Substitutions in an antibody against a bacterial thiazole biosynthesis protein

The target is a bacterial thiazole biosynthesis protein: MILILNGQPCDTAAGTVAQLLDEKGIDADGTAVAVSEQVVPRSQWESTPLTEGVAVEILTAVQGG

The starting antibody Fv, with its heavy chain (HC) and light chain (LC) each numbered sequentially: VH: EVQLQQSGGELAKPGASVKMSCKSSGYTFTKADLHWAKQAAGAGLEWIGYIIPGTGGTAYNAAFKGKATLAADKSSSTAYMAAAALTSEDSAVYYCAREDNNYIDYWGQGTTLTVSS VL: DVLMTQAPLTLPVSLGDQASISCRSSQAFPAFPSTNYVEWYLQKPGQSPALLIYKASNRFSGVPDRFSGSGSGTDFTLKISRVEAEDLGVYYCFQTLFVPFTFGGGTKLEIK

Here is the predicted structure of the unmutated complex.
């Protein structure tokens, strides 16, 4: 499917937020995710489905914080 | 009304293990996550981790990995925290707290753990 | 880890005064998407923490309107417009956006 990841088109086989993070090799610690401009708590990443064309934002806390 | 009833205070010797409980009522146990926090005497609060009661999924603060183990029993609406290899540094009040709608709204009354020196 | 730094550590007030408590994060909480997952708690002596404010500015049910929260980015503030005796205790900010979740060091509100 094609979704919008951090403002850019992204072709992915991931069906959930957790699968997308795993596909991208993103460390769960220090990471926040929003889907359709709504934060998805880490405890809900495995249960949050992704749909065609959805906007996903991945935020990462920087070193030192 | 949402209530989190924690187990009674514990006195332990160094090197022992302890298991404390947090019984939920007033809401559907599997519809909210449970968090745990530590407050040593005269100190602030430190987040330990959470458990997702519906799946058993957990996340831990790295400072508590290997120290704390979280579990949940859906049939009794009870969450547990076990702590192993106790030292005097583990002496604290331990709280469970419910997260619903992406914020922690209700706290248990706390369980005091005293590890003798 | 996201460090939450509270100021002041101790805040002496007279009853009826306005009080203001600061919480600063080591990581920005961007406004878009709305990521101000900062909570405020009051812990009265001998009690467990109680929620006052969630998502930086929303009062929890039953919290008096003399309590207000504000902030975004790195700077968050709790204000009490008229301090009452029941407001005394230790206030904590807490962030729930980035694991590990982290508390501020606490601010003790006390009578001067």
């Amino acid at each position: 499917m094609i979704l919008i990841l951090n403002g850019q088109p992204c072709d992915t086989a991931a069906g959930t937020v957790a699968q997308l993070l795993d596909e991208k090799g993103i460390d769960a610690d220090g990471t926040a995710v929003a889907v359709s401009e709504q934060v998805v708590p880490r405890s809900q990443w495995e249960s949050t489905p992704l749909t065609e064309g959805v906007a996903v934002e991945i935020l990462t806390a920087v070193q030192g914080g | 009304e949402v209530q989190l009833q924690q187990s009674g205070g514990e006195l332990a010797k160094p090197g022992a293990s302890v298991k404390m409980s947090c019984k939920s009522s007033g809401y559907t146990f599997t519809k909210a996550d449970l968090h745990w926090a530590k407050q040593a005497a005269g100190a602030g609060l430190e987040w330990i981790g959470y458990i997702i009661p519906g799946t058993g999924g957990t996340a831990y603060n790295a400072a508590f990995k290997g120290k704390a183990t979280l579990a949940a029993d859906k049939s009794s609406s009870t969450a547990y925290m076990a702590a192993a290899a106790l030292t005097s540094e583990d002496s604290a009040v331990y709280y469970c707290a419910r997260e619903d709608n992406n914020y922690i709204d209700y706290w248990g009354q706390g369980t005091t753990l005293t590890v003798s020196s | 880890d996201v460090l939450m730094t509270q100021a002041p550590l101790t805040l002496p007030v007279s009853l009826g005064d306005q009080a203001s408590i600061s919480c600063r994060s080591s990581q920005a909480f961007p406004a878009f998407p709305s990521t101000n997952y900062v909570e405020w708690y009051l812990q009265k002596p001998g009690q467990s923490p109680a929620l006052l404010i969630y998502k930086a500015s929303n009062r929890f049910s039953g919290v008096p309107d003399r309590f207000s929260g504000s902030g975004s980015g790195t700077d968050f503030t709790l204000k009490i417009s008229r301090v009452e005796a029941e407001d005394l205790g230790v206030y904590y900010c807490f962030q729930t956006l980035f694991v590990p979740f982290t508390f501020g060091g606490g601010t003790k509100l006390e009578i001067k």

All structures and outcomes here are computed by a structural model, and however plausible, none has been verified by measurement.

LC V99, in CDR-L3, packs against target R42 and forms a backbone-to-backbone hydrogen bond with target G30. What does LC V99F do to the starting design?

Result: The substitution is computed to be unfavorable, and the starting design remains the incumbent. The model cannot place the mutant on the target with confidence. A rigid phenyl ring may be too bulky where the two backbones come so close.

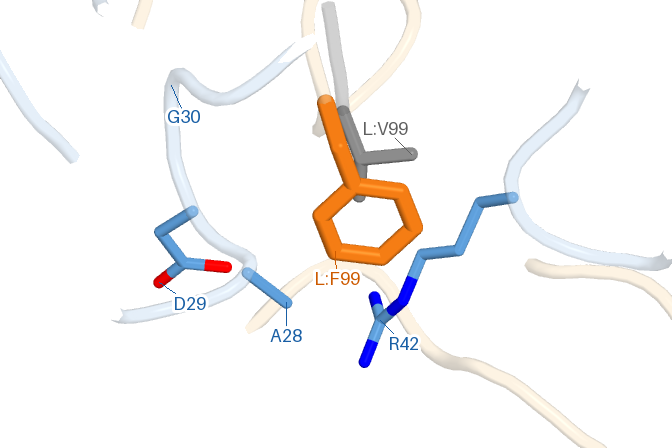
LC V99F near target D29, G30 and R42, with the old side chain in gray, the new one in orange and target residues in blue. Here and below, any dashes link polar atoms that lie close in one sampled model; the text follows the consensus of the predictions, so the two can differ.

LC Q27, in CDR-L1, rests on target A61 and hydrogen-bonds to the backbone of target V62. How does LC Q27I compare?

Result: The mutant ranks higher and becomes the incumbent. The isoleucine gives up the hydrogen bond and packs on target V62, while LC F98 gains contact with target T60. Nonpolar packing probably suits this stretch better than a flexible amide, whose hydrogen bond must compete with water.

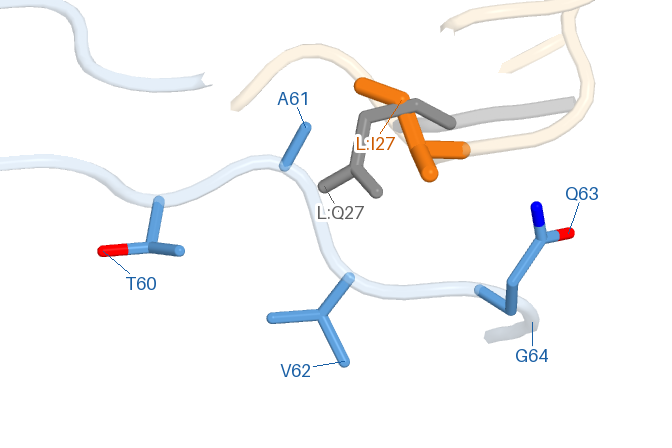
LC Q27I beside target T60, A61 and V62.

HC N102, in CDR-H3, lies against target P41. What happens with HC N102F?

Result: The change is predicted to be tolerated, with no clear gain, so the incumbent stays. Phenylalanine touches the same proline and finds no further partner, which suggests that there is room for a ring but little reward for it.

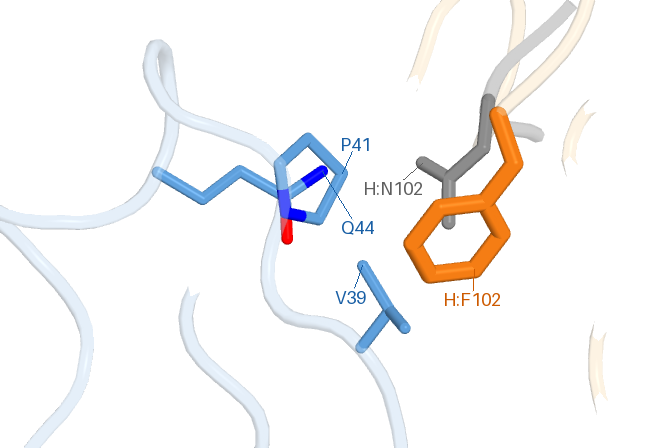
HC N102F with target V39, P41 and Q44.

LC I27 packs on target V62, and LC V99 meets target G30 and R42. What is the effect of LC I27T + V99H?

Result: The predicted effect is negative, and the pair is dropped. The threonine touches target A61 and restores the hydrogen bond to the V62 backbone. The histidine keeps both of valine's contacts and adds a hydrogen bond to target R42. Extra hydrogen bonds thus do not guarantee improvement. Lost nonpolar surface at LC 27 or a ring at LC 99 could be responsible.

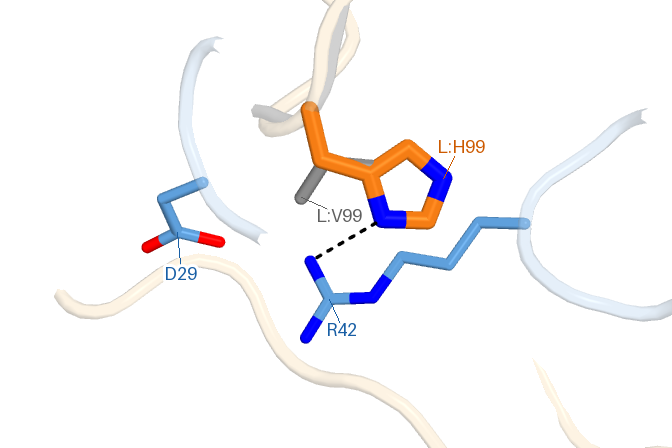
LC V99H near target D29 and R42.

LC P30, in CDR-L1, touches target L59, while LC L97, in CDR-L3, sits on target A32 and V39. How does LC P30K + L97R fare?

Result: This mutant ranks far lower than the incumbent, and no reliable bound arrangement emerges. Both substitutions bring a positive charge to a hydrophobic patch, where shedding water would be costly. That is a likely explanation, although the share of each is unknown.

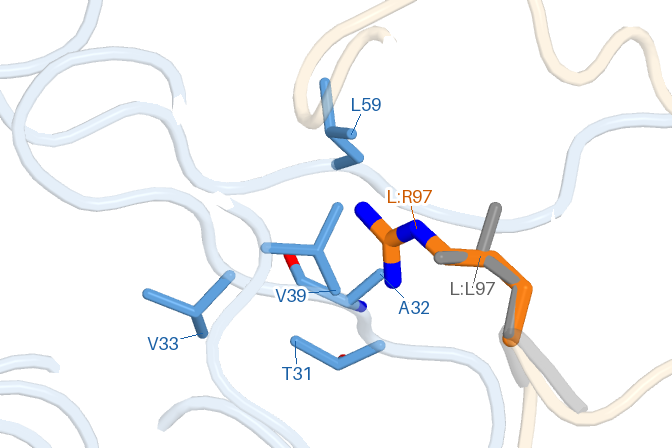
LC L97R near target A32, V39 and L59, with the mutant superimposed on the earlier design's pose.

HC Y50, in CDR-H2, packs on target S43 and hydrogen-bonds to its backbone. What follows from HC Y50K?

Result: The substitution is predicted to be severely damaging and is discarded. The position of the antibody on the target becomes uncertain. Lysine can donate hydrogen bonds, but it lacks the flat ring that presumably supports the serine, and its charge may be unwelcome near target R42.

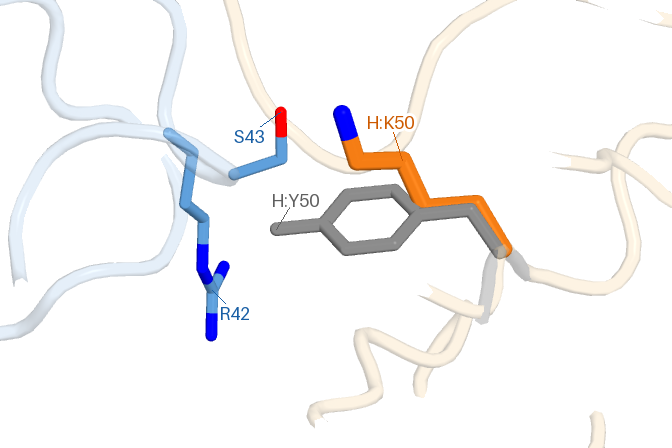
HC Y50K near target R42 and S43, with the mutant overlaid on the earlier design's pose.

The only target contact of LC P30 is L59. What does LC P30W do on its own?

Result: It is predicted to boost binding, and the mutant takes over as incumbent. The tryptophan spreads across target A32, V33, A34, V39, E57 and L59. Elsewhere, LC P33 loses its contacts with target A34, E37 and E57, LC S34 gains hydrogen bonds to target Q38 and the E37 backbone, and HC N102 gains one to target Q44. The broad indole probably succeeds by covering a largely nonpolar strand surface of which proline reached only the edge.

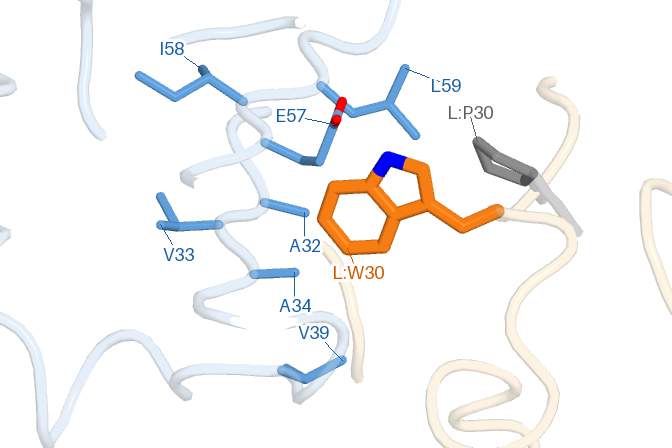
LC P30W with target A32, V33, A34, V39, E57 and L59.

In CDR-L1, LC F32 packs on target E37 and LC Y37 on target V39. Where does LC F32R + Y37D stand?

Result: It ranks about level with the incumbent and is not adopted. The arginine keeps the contact with target E37 and forms a salt bridge with target E57. The aspartate only grazes target V39, and LC S34 loses its bond to target Q38. A gain from charge pairing may offset the lost packing, or neither may matter much.

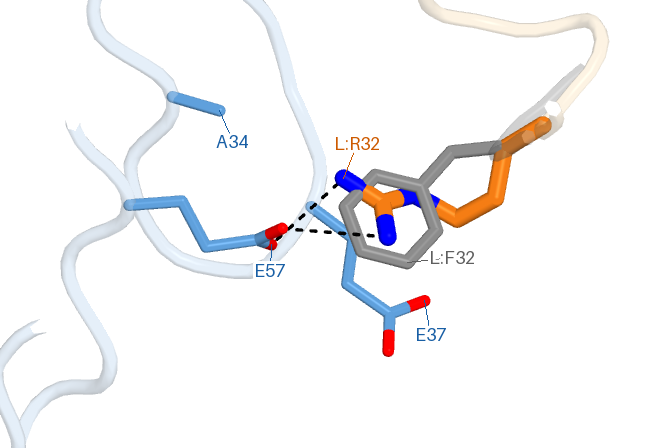
LC F32R near target A34, E37 and E57.

HC N102 now touches target P41 and hydrogen-bonds to Q44. LC F98, in CDR-L3, lies against target G30, T31, A32, L59 and A61. What comes of HC N102L + LC F98Y?

Result: The pair is computed to be strongly unfavorable and is set aside. The leucine keeps target P41 but cannot hydrogen-bond to Q44, and the tyrosine loses target L59. LC W30 also loses target E57, and LC S34 its bond to target Q38. The added hydroxyl may fit poorly in the snug site around LC 98, but this mutant cannot separate the two substitutions.

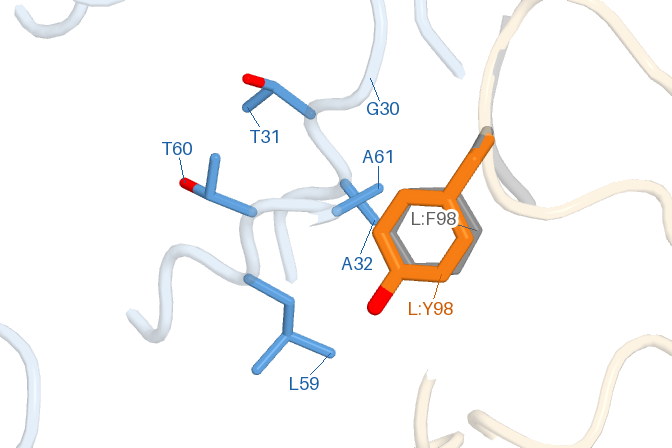
LC F98Y among target G30, T31, A32, L59 and A61.

In the current incumbent, LC I27 packs on target L59 and A61, both of which LC F98 also touches. How does LC I27L + F98Y compare?

Result: The predicted effect is strongly negative, with no dependable model of the complex, and the incumbent stands. Two much poorer mutants now share LC F98Y, which casts suspicion on the hydroxyl. The different branching of leucine at LC 27 could also contribute.

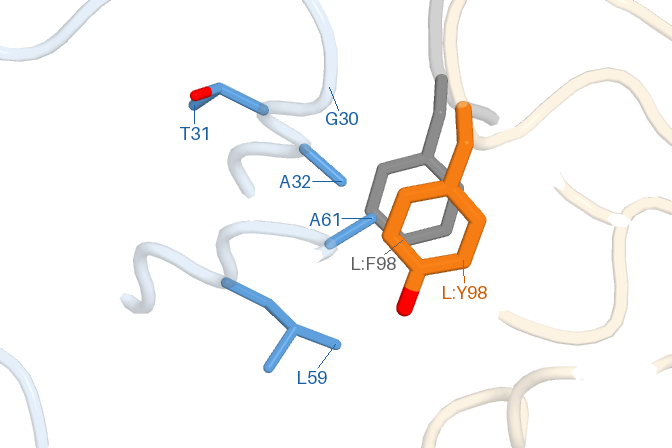
LC F98Y near target G30, T31, A32, L59 and A61.

LC Y37 contacts target V39, and LC V99 contacts target G30 and R42. What is the outcome of LC Y37W + V99Y?

Result: The combination is predicted to diminish binding and is not kept. Locally, little seems amiss: the tryptophan reaches target V39 and P41, and the tyrosine preserves valine's contacts. However, HC D33, Y50 and I52 lose their hydrogen bonds or, for I52, packing with target S43. The larger side chains may shift the target away from the HC. All three mutants with a ring at LC 99 have ranked lower.

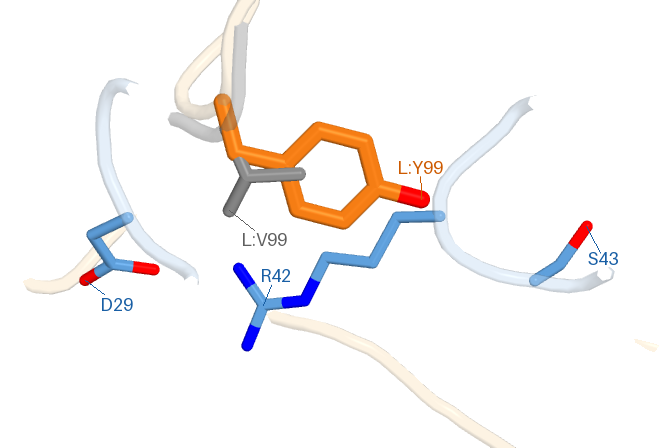
LC V99Y with target D29, R42 and S43.

HC D33, in CDR-H1, hydrogen-bonds to target S43, and LC L97 packs on target A32 and V39. What does HC D33E + LC L97W bring?

Result: The mutant ranks much lower and is rejected, with no trustworthy placement on the target. Glutamate may overshoot a hydrogen bond suited to the shorter aspartate, and tryptophan may crowd a patch that LC W30 already covers. Either could suffice.

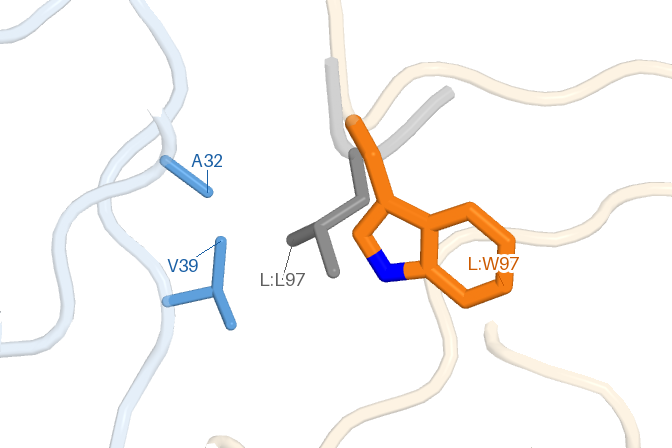
LC L97W beside target A32 and V39.

LC S34, in CDR-L1, hydrogen-bonds to target Q38 and the backbone of target E37, while LC Y37 rests on target V39. How does LC S34G + Y37L perform?

Result: The pair is predicted to be advantageous, making this mutant the incumbent. The leucine still packs on target V39, but the glycine makes no lasting target contact, and HC N102 loses its bond to target Q44. The contacts do not explain the gain. Glycine might ease the loop's conformation, or leucine might fit the valine more neatly.

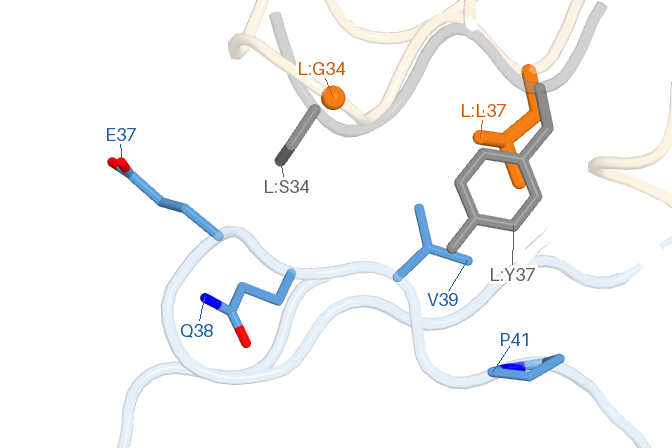
LC S34G + Y37L near target E37, Q38, V39 and P41.

LC W30 covers the target strands around A32, A34 and L59, and LC F32 touches target E37. What happens with LC W30V + F32H?

Result: The substitutions are computed to be highly unfavorable, leaving the incumbent in place. The valine merely brushes target L59, and LC I27 loses contact with that residue. The histidine hydrogen-bonds to target E57, and LC F98 picks up target T60, evidently without compensating. Losing the indole is the likelier cause, since introducing it alone was favorable.

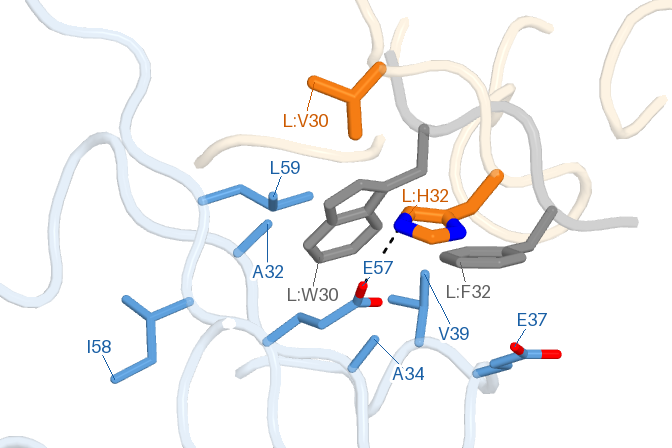
LC W30V + F32H with target A32, A34, E37, V39, E57 and L59.

HC N102 packs on target P41, and its neighbor HC Y103 has no persistent target contact. What is the effect of HC N102L + Y103V?

Result: The predicted effect is positive, and both substitutions are kept. The leucine packs on target V39 as well as P41, plausibly extending the hydrophobic interface. The valine makes no steady contact, so any contribution is probably indirect. Because HC N102L can be part of an improvement, LC F98Y looks more responsible for their earlier joint result, although the background has changed.

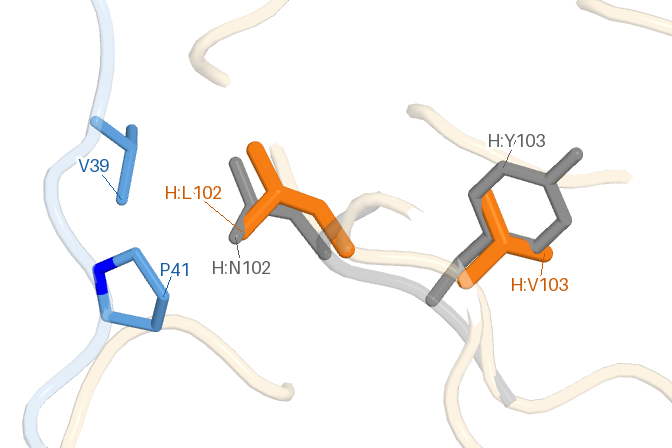
HC N102L + Y103V near target V39 and P41.

This mutant is the best design overall. It carries HC N102L + Y103V and LC Q27I + P30W + S34G + Y37L, has a confidently modelled interface, and ranks far higher than the start.

Its sequence is: VH: EVQLQQSGGELAKPGASVKMSCKSSGYTFTKADLHWAKQAAGAGLEWIGYIIPGTGGTAYNAAFKGKATLAADKSSSTAYMAAAALTSEDSAVYYCAREDNLVIDYWGQGTTLTVSS VL: DVLMTQAPLTLPVSLGDQASISCRSSIAFWAFPGTNLVEWYLQKPGQSPALLIYKASNRFSGVPDRFSGSGSGTDFTLKISRVEAEDLGVYYCFQTLFVPFTFGGGTKLEIK

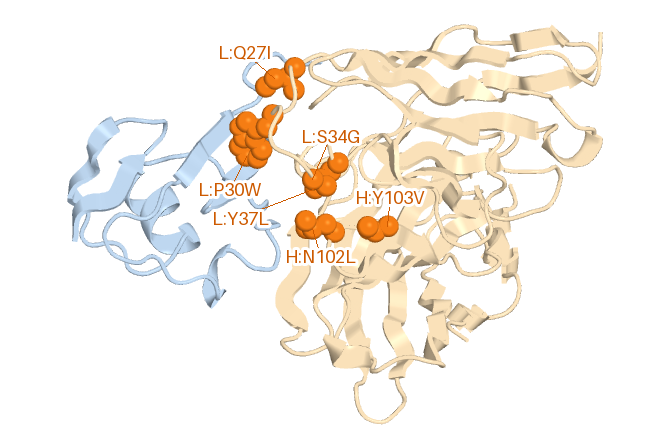
The final complex, with the target in pale blue, the antibody in pale orange and side chains that differ from the start as orange spheres.

The predictions favor a binder that covers the target's hydrophobic surface around A32, A34, V39 and L59 with well-fitted nonpolar side chains. That means a broad tryptophan at LC 30, leucine at LC 97, phenylalanine at LC 98 and isoleucine at LC 27, near target L59 and A61. Leucines at LC 37 and HC 102 suit target V39 and P41, although each was adopted alongside another substitution. They also favor a compact valine at LC 99, by target G30 and R42, and keeping HC D33, Y50 and I52 around target S43.

The predictions argue against lysine at HC 50 and rings at LC 99. On the evidence of paired substitutions, they also discourage charges on the hydrophobic patch, a small residue at LC 30, extra bulk at LC 97 and a hydroxyl at LC 98. Added hydrogen bonds and salt bridges appear less valuable here than close nonpolar packing.